The target is a bacterial putative pterin-4-alpha-carbinolamine dehydratase.

Target sequence: MPRLDEQRIAELLAGLEGWQRQGDAIVKEFRCGDFSGSVRFVARVAEVADQLNHHPDVEISWDRVRLSLTTHSQGGLTERDFELARRIDELAAE

Starting nanobody, numbered sequentially along the chain: EVQLVESGGGLVQAGGSLRLFCAASGFTFDIDFSSWLRQAPGKRREWVALILPEGDTVYADSVKDRFTISRDNAKNTVSLQMNSLKPEDTAIYFCARRALLPEGPQFKYRPYWGQGTQVTVSS

A model of the two together, with the target as the first chain:
């Protein structure tokens, strides 16, 4: 999966809610109620990441989960990062 | 280096039972969640069961009421009891354990994977 150019990144990012560009990654923070909620959310994200064979960088701060998506092997963003973001958003909306 | 080793696979007749084990070597985890996945020939890998740090469990519909995931903290193992096995359960079964490791005021998620164990259910 090739690294995306800046125009394509802007188009894909415009189709998402709450994801922000930070360097070579896109990042979103999720509020999960308490620490237990954060762990449950990360467990659900891990299942989706396993299915897609593409995994986020994950930081948990009590009731908040910060997900950072990038394709390390390409040194930047690919279509896989945006597919994972869409799946994460669907999961969070449930 | 942390390694996960699955065991307990083998050949069993339909209707039989098998118990898989997943042992971690190298480290014990203060907080983790674990899952079993499986991959049948020519198919995509699918999740089977998940156990959360507090002990709650979630199962795929295809294995509900037949499979039970459990954790033994004293032995640092996760297991999968598989009852009423069907030929359709034939697959390589993989253990995944995911640790939450403290880094400053935050926790970082760290996944660990096993090599897999073959389960074959004959009719």
């Amino acid at each position: 999966m090739p690294r995306l150019d800046e125009q394509r990144i802007a188009e894909l990012l415009a189709g998402l809610e709450g994801w922000q560009r930070q360097g070579d990654a896109i990042v979103k923070e999720f509020r999960c109620g308490d620490f237990s909620g954060s762990v449950r959310f990360v467990a659900r994200v891990a299942e989706v990441a396993d299915q897609l064979n593409h995994h986020p960088d994950v930081e948990i701060s009590w009731d908040r989960v910060r997900l950072s998506l990038t394709t390390h092997s390409q040194g930047g963003l690919t279509e896989r990062d945006f597919e994972l973001a869409r799946r994460i958003d669907e999961l969070a909306a449930e | 280096e942390v390694q996960l080793v699955e065991s307990g696979g083998g050949l069993v007749q339909a209707g039989g039972s098998l118990r898989l084990f997943c042992a971690a070597s190298g480290f014990t985890f203060d907080i983790d969640f674990s899952s079993w996945l499986r991959q049948a020939p020519g198919k995509r890998r699918e999740w089977v069961a998940l156990i959360l740090p507090e002990g709650d469990t979630v199962y795929a519909d295809s294995v509900k009421d037949r499979f039970t995931i459990s954790r033994d903290n004293a032995k640092n193992t996760v297991s999968l009891q598989m009852n009423s096995l069907k030929p359709e359960d034939t697959a390589i079964y993989f253990c995944a354990r995911r640790a939450l490791l403290p880094e400053g005021p935050q926790f970082k998620y760290r996944p660990y994977w096993g090599q897999g164990t073959q389960v074959t259910v004959s009719s």

Every structure and outcome below is computed, and none comes from a measurement.

## Variant 1: Arg98Phe

Arg98Phe, in the binder's CDR3, is predicted to bind worse than the starting design, which remains the reference. It trades a positive charge for an aromatic ring, but neither sequence docks reliably, so there are no contacts to explain the loss.

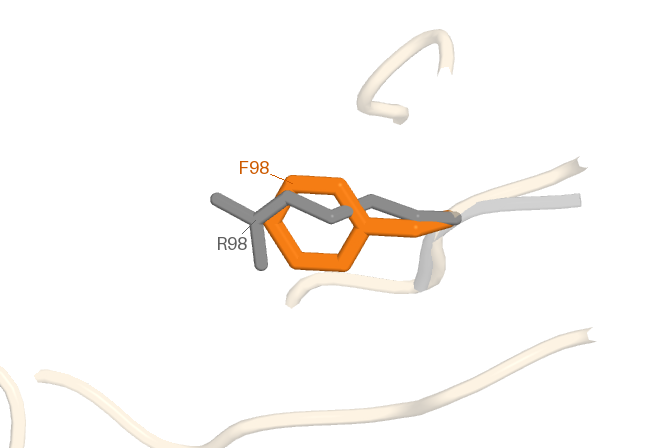
Arg98Phe with the old binder laid onto the new pose, the old side chain gray and the new one orange; target residues, blue in other close-ups, are too distant to draw. Only one of the repeated predictions is pictured each time, with dashes for its possible hydrogen bonds; the text follows the consensus of the predictions, so the two can differ.

## Variant 2: Arg98Phe/Tyr109Val

The CDR3 pair Arg98Phe/Tyr109Val comes out about level with the reference and is not kept. The binding mode is still uncertain. Since Arg98Phe alone is disfavored, the smaller valine at 109 may be offsetting its cost.

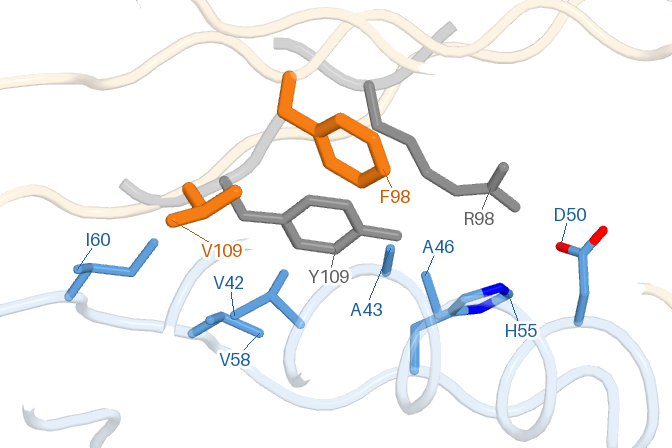
Arg98Phe/Tyr109Val with target residues including Val42, Ala46, Asp50, Val58 and Ile60.

## Variant 3: Phe107Ile

Phe107Ile is disfavored by the calculation. This CDR3 position stays hydrophobic but loses its flat ring. Size or shape may matter here, though without a trustworthy pose for either design that is only a guess.

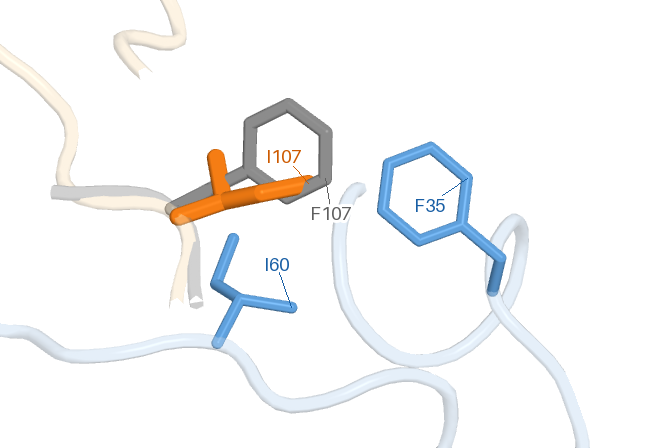
Phe107Ile with target Phe35 and Ile60.

## Variant 4: Arg98Thr

With Arg98Thr, predicted binding is worse, and the nanobody still has no settled placement. A small polar residue and a large aromatic one both fall short of arginine, hinting that its charge or reach is useful.

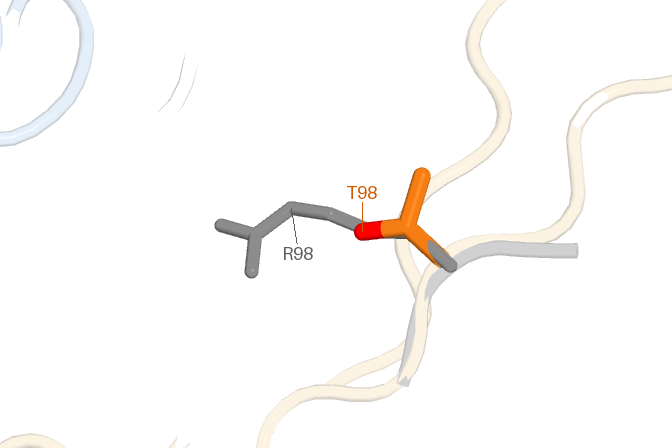
Arg98Thr with the old binder laid onto the new pose and no target residue near enough to draw.

## Variant 5: Gln106Ile

Gln106Ile, also in CDR3, is predicted to bind better and becomes the reference. The complex now has a credible pose, with Ile106 lying against Glu59 and Ser61 on a target strand. Isoleucine is β-branched and favors an extended backbone, which plausibly helps the loop line up beside that strand.

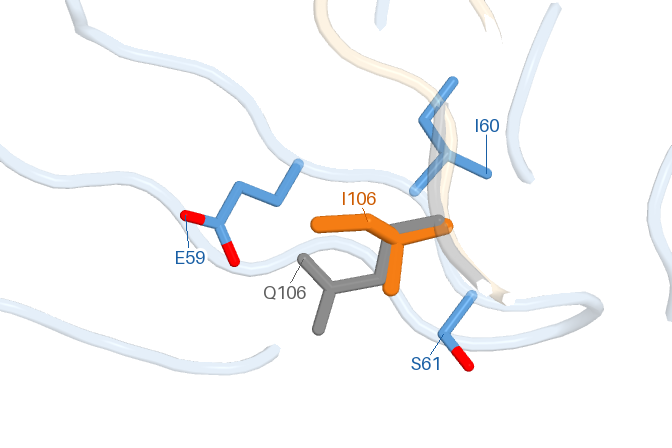
Gln106Ile beside target Glu59, Ile60 and Ser61.

## Variant 6: Phe33Met/Ile106Pro

Phe33Met/Ile106Pro is strongly disfavored. In the reference, Phe33 of CDR1 covers Val42, Ala43 and Ala46 on a target helix, while Ile106 meets the strand. After the change, the pose is no longer dependable. Methionine is more flexible than phenylalanine, and proline could distort CDR3, so either or both may be responsible.

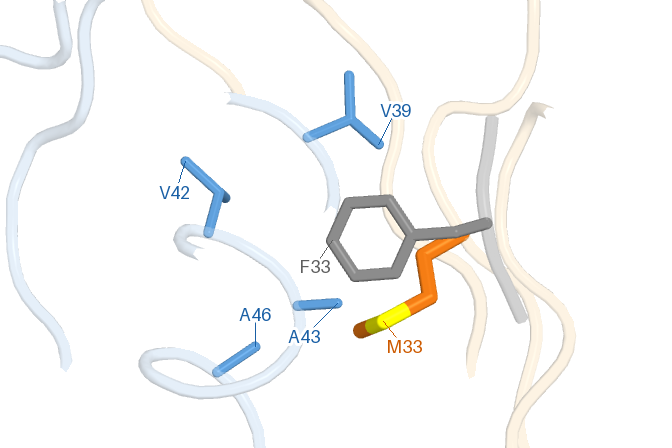
Phe33Met laid onto the earlier pose, with target Val39, Val42, Ala43 and Ala46.

## Variant 7: Leu100Phe

Leu100Phe is predicted to bind far worse. Leu100 in CDR3 touches target Val39 and Ile60, spanning helix and strand, and with phenylalanine no convincing complex forms. Both side chains are hydrophobic, so the likely problem is fitting a larger, rigid ring into that space.

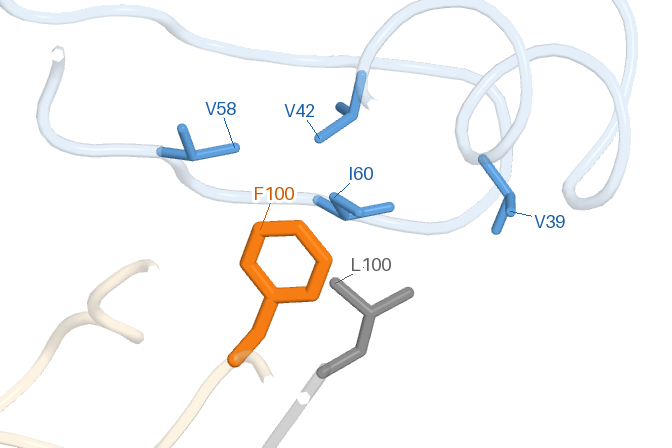
Leu100Phe among target Val39, Val42, Val58 and Ile60.

## Variant 8: Glu54Trp/Val58Glu

The CDR2 pair Glu54Trp/Val58Glu is favored by the calculation, and both substitutions carry forward. Binder position 54 gives up a salt bridge to target Arg40, and the tryptophan instead rests on Ser36 and Val39 of the helix. Binder position 58 makes no persistent contact as either valine or glutamate in this comparison. Covering the helix with a broad ring may be worth more than the lost ion pair, but the two substitutions are not tested separately.

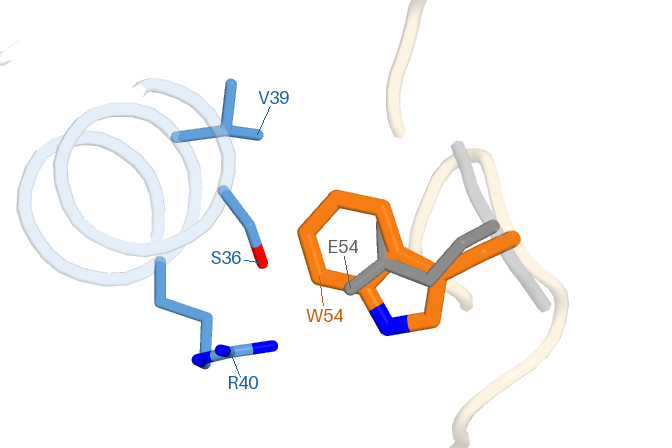
Glu54Trp with target Ser36, Val39 and Arg40.

## Variant 9: Phe107Tyr/Tyr109Asp

For Phe107Tyr/Tyr109Asp, the predicted loss in binding is large. The reference's Phe107 leans on target Phe35 and forms a backbone hydrogen bond with target Ile60, while Tyr109 sits against target Val42, Ala46 and Val58. The variant cannot be placed with confidence. Bringing a hydroxyl and a negative charge to these nonpolar surfaces probably carries a desolvation penalty, though the share of each is unknown.

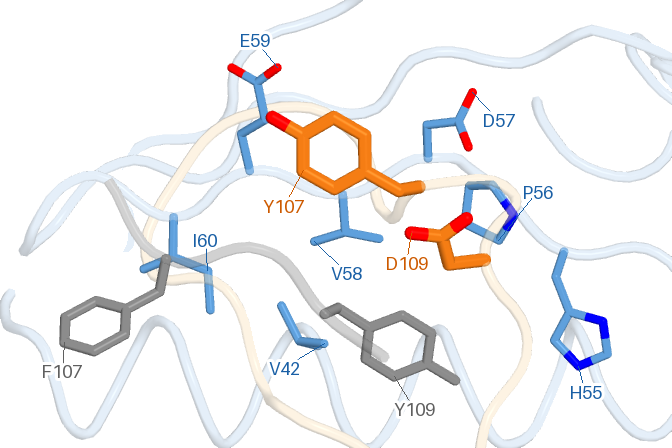
Phe107Tyr/Tyr109Asp laid onto the earlier pose, with target Val42 and His55 through Ile60.

## Variant 10: Phe33Leu

Phe33Leu leaves predicted binding essentially unchanged, so phenylalanine stays. Leucine keeps target Val42 and Ala43 and exchanges Ala46 for Val39. Elsewhere, target Glu47 gains a hydrogen bond from binder Ser35 and a salt bridge from binder Arg98, with no net benefit. An aliphatic side chain can apparently cover this patch adequately.

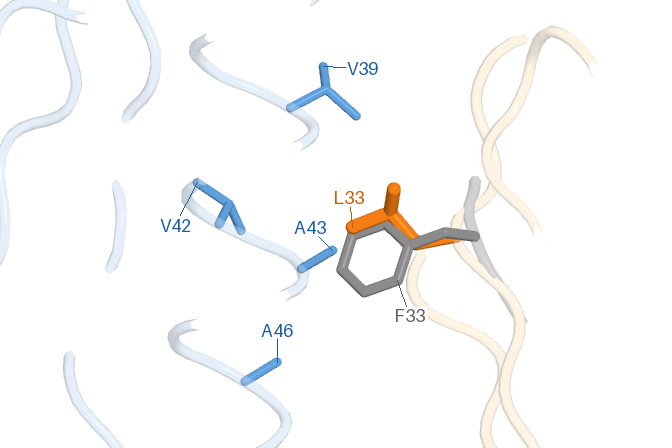
Phe33Leu facing target Val39, Val42, Ala43 and Ala46.

## Variant 11: Ile31Met

Ile31Met in CDR1 is predicted to bind better and joins the reference. Isoleucine makes no lasting contact with the target, whereas methionine reaches target Phe35. The longer, unbranched chain probably closes a gap, and its polarizable sulfur is generally a good partner for an aromatic ring.

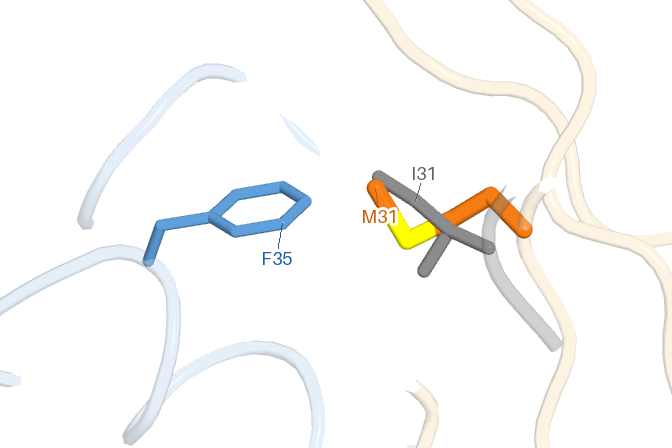
Ile31Met with target Phe35.

## Variant 12: Trp54Leu/Ile106Tyr

Trp54Leu/Ile106Tyr is disfavored. Leu54 fails to maintain the tryptophan's contacts with target Ser36 and Val39, and Tyr106 keeps target Glu59 and Ser61 but not Ile60, which Ile106 touches in the current reference. Binder Phe33 picks up target Val39, while framework Leu37 loses target Asp50. Reduced coverage of the helix by CDR2 is a reasonable explanation, although the tyrosine may contribute too.

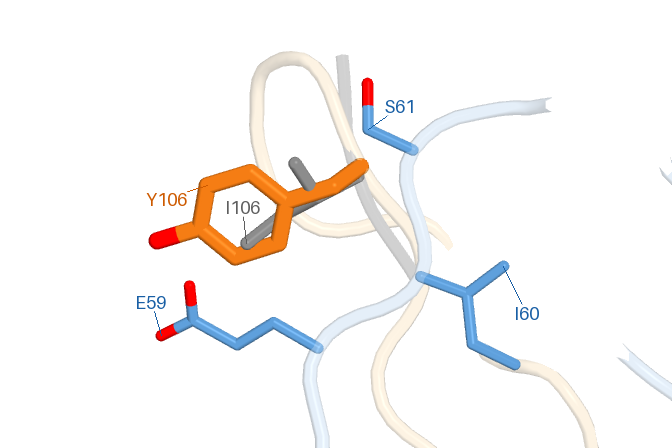
Ile106Tyr alongside target Glu59, Ile60 and Ser61.

## Variant 13: Phe33Trp/Tyr109Asn

With Phe33Trp/Tyr109Asn, the nanobody is predicted to bind much worse. Both original residues contact target Val42 and Ala46, and replacing them leaves no reliable pose. Tryptophan may crowd the helix, and asparagine offers a polar amide to a hydrophobic surface, but this pair cannot distinguish those effects.

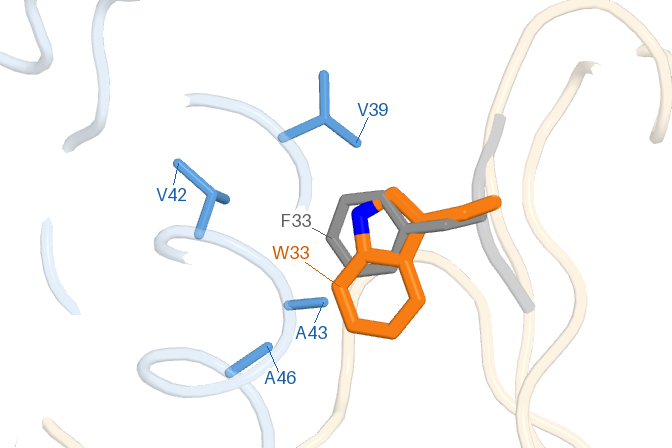
Phe33Trp laid onto the earlier pose, near target Val39, Val42, Ala43 and Ala46.

## Variant 14: Phe33Ser

Phe33Ser worsens predicted binding. Where phenylalanine covers target Val42, Ala43 and Ala46, serine only grazes Val39 and Ala43. Binder Arg98 gains contact with target Ala46, but that does not make up the difference. Serine seems too small and polar for this patch.

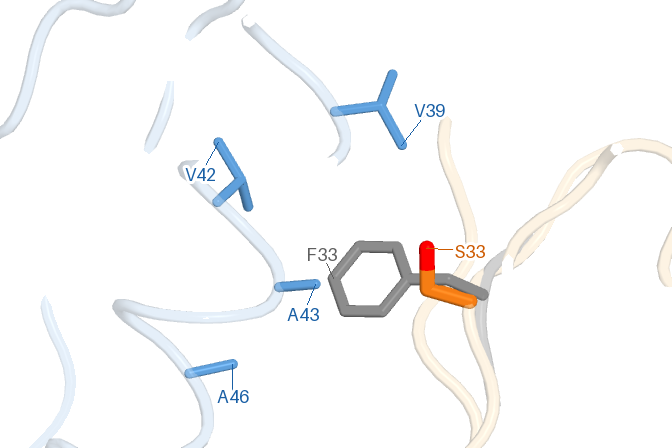
Phe33Ser with target Val39, Val42, Ala43 and Ala46.

## Variant 15: Phe33Glu

Phe33Glu is heavily disfavored by the calculation. The ring's packing against the helix is gone, and the whole binding mode becomes uncertain. A carboxylate is costly to bury against valine and alanine, which would explain the order of the single substitutions here: leucine is tolerated, serine is worse and glutamate is far worse.

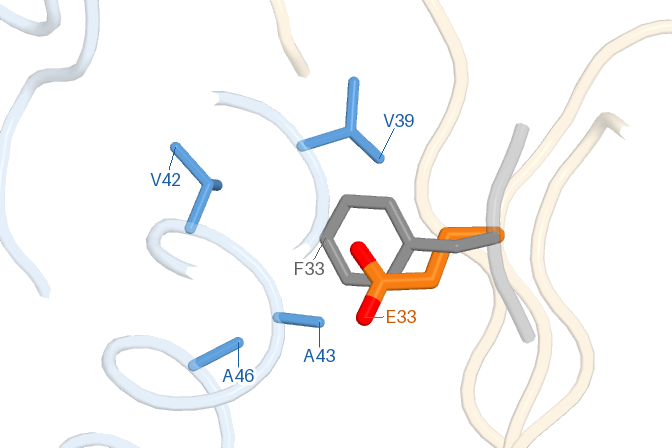
Phe33Glu laid onto the earlier pose, beside target Val39, Val42, Ala43 and Ala46.

## Variant 16: Trp54His

Trp54His is predicted to bind worse. Histidine loses the packing against target Ser36 and Val39 and finds no stable replacement. This single substitution supports the value of tryptophan at 54. Since leucine also loses contact, the large indole surface seems to matter more than simply being aromatic or hydrophobic.

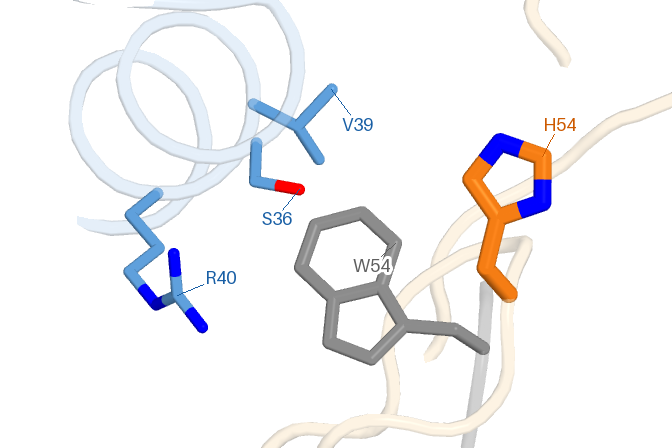
Trp54His near target Ser36, Val39 and Arg40.

## Variant 17: Arg98His/Tyr109Phe

Arg98His/Tyr109Phe is disfavored relative to the reference. The salt bridge from Arg98 to target Asp50 becomes a hydrogen bond, while Phe109 touches the same target residues as tyrosine: Val42, Ala46 and Val58. The lost charge pairing is the likelier cause and agrees with the earlier single substitutions at 98, although removing the tyrosine hydroxyl could also matter.

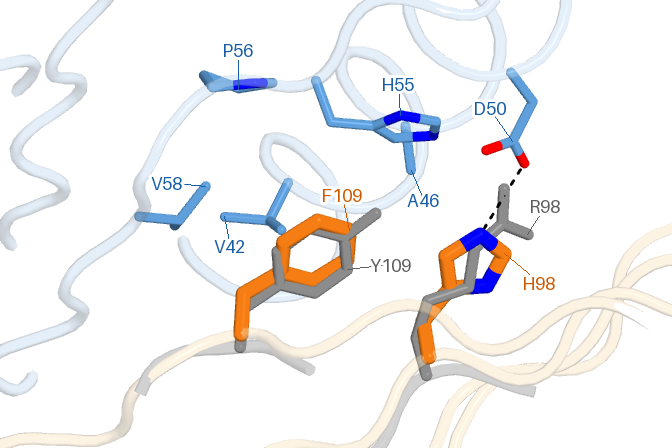
Arg98His/Tyr109Phe with target residues including Val42, Ala46, Asp50 and Val58.

## Variant 18: Tyr109Val

Tyr109Val on its own is predicted to bind far better and becomes the reference. Valine keeps target Val42 and Val58, exchanges Ala46 for Ile60, and adds a backbone-to-backbone hydrogen bond with target Val58. Binder Arg98 now contacts target Ala46, while binder Leu100 loses target Val39.

A compact, β-branched side chain probably lets CDR3 settle close enough to extend its pairing with the target strand. That fits the compensation suggested by variant 2. It also fits the disfavored pairs containing aspartate, asparagine or phenylalanine at 109, since none of those residues is both small and nonpolar.

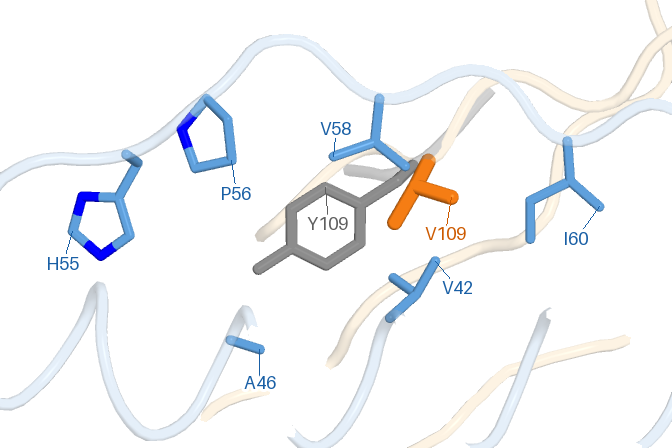
Tyr109Val with target residues including Val42, Ala46, Val58 and Ile60.

## Variant 19: Glu58Asp/Pro105Gly

Glu58Asp/Pro105Gly makes no appreciable difference to the prediction and is not adopted. In the current reference, binder Glu58 forms salt bridges with target Arg40 and Arg44, which the shorter aspartate does not sustain. CDR3 position 105 only brushes target Ser61, whether proline or glycine. Those salt bridges may add little, unless the glycine offsets their loss.

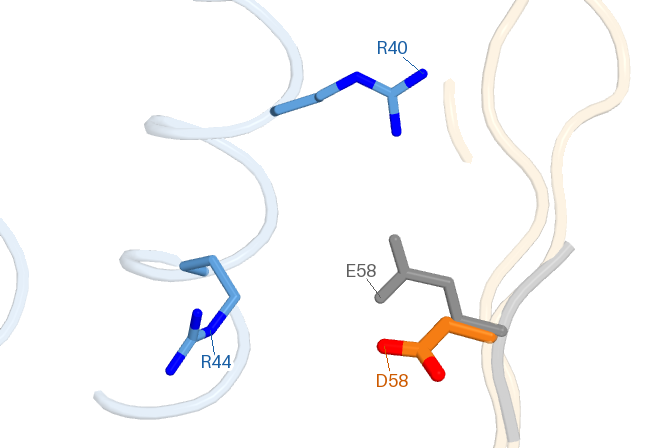
Binder Glu58Asp with target Arg40 and Arg44.

## The resulting design

The best design overall is variant 18, which carries Ile31Met/Glu54Trp/Val58Glu/Gln106Ile/Tyr109Val. It has a confidently modelled interface and is predicted to bind far better than the start.

Final sequence: EVQLVESGGGLVQAGGSLRLFCAASGFTFDMDFSSWLRQAPGKRREWVALILPWGDTEYADSVKDRFTISRDNAKNTVSLQMNSLKPEDTAIYFCARRALLPEGPIFKVRPYWGQGTQVTVSS

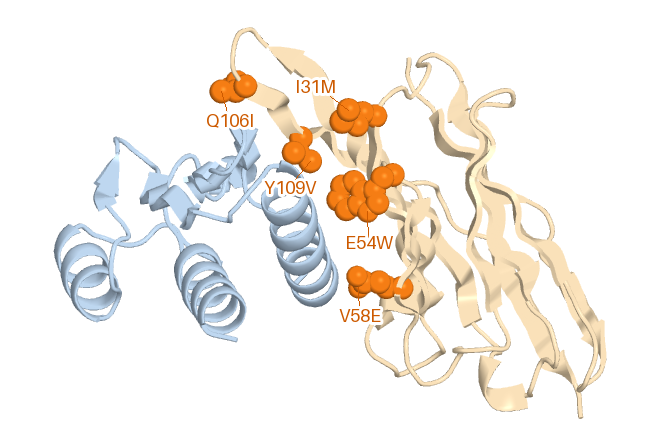
The whole final complex, with the target pale blue, the binder pale orange and the side chains that differ from the start shown as orange spheres.

## What this target wants from a binder

The predictions favor a CDR3 that pairs with the target strand, through backbone hydrogen bonds from binder positions 107 and 109 to target Ile60 and Val58. A small, branched hydrophobic residue at 109 gives the largest single gain. Isoleucine is preferred at 106, and phenylalanine at 107, where it meets target Phe35.

Along the helix, they favor nonpolar coverage of the appropriate size: phenylalanine or leucine at binder position 33 over target Val42 and Ala43, methionine at 31 reaching target Phe35, and tryptophan at 54 over target Ser36 and Val39. Among the charged contacts, binder Arg98 with target Asp50 has the best support. Binder Asp56 pairs with target Arg40, and binder Glu58 with Arg40 and Arg44, but the former is untested and the latter may be dispensable.

The calculations argue against polar or charged residues at binder position 33, and probably at 109, where the evidence comes from paired substitutions. They also disfavor bulky rings at 100 and 109, smaller side chains at 54, and giving up the arginine at 98.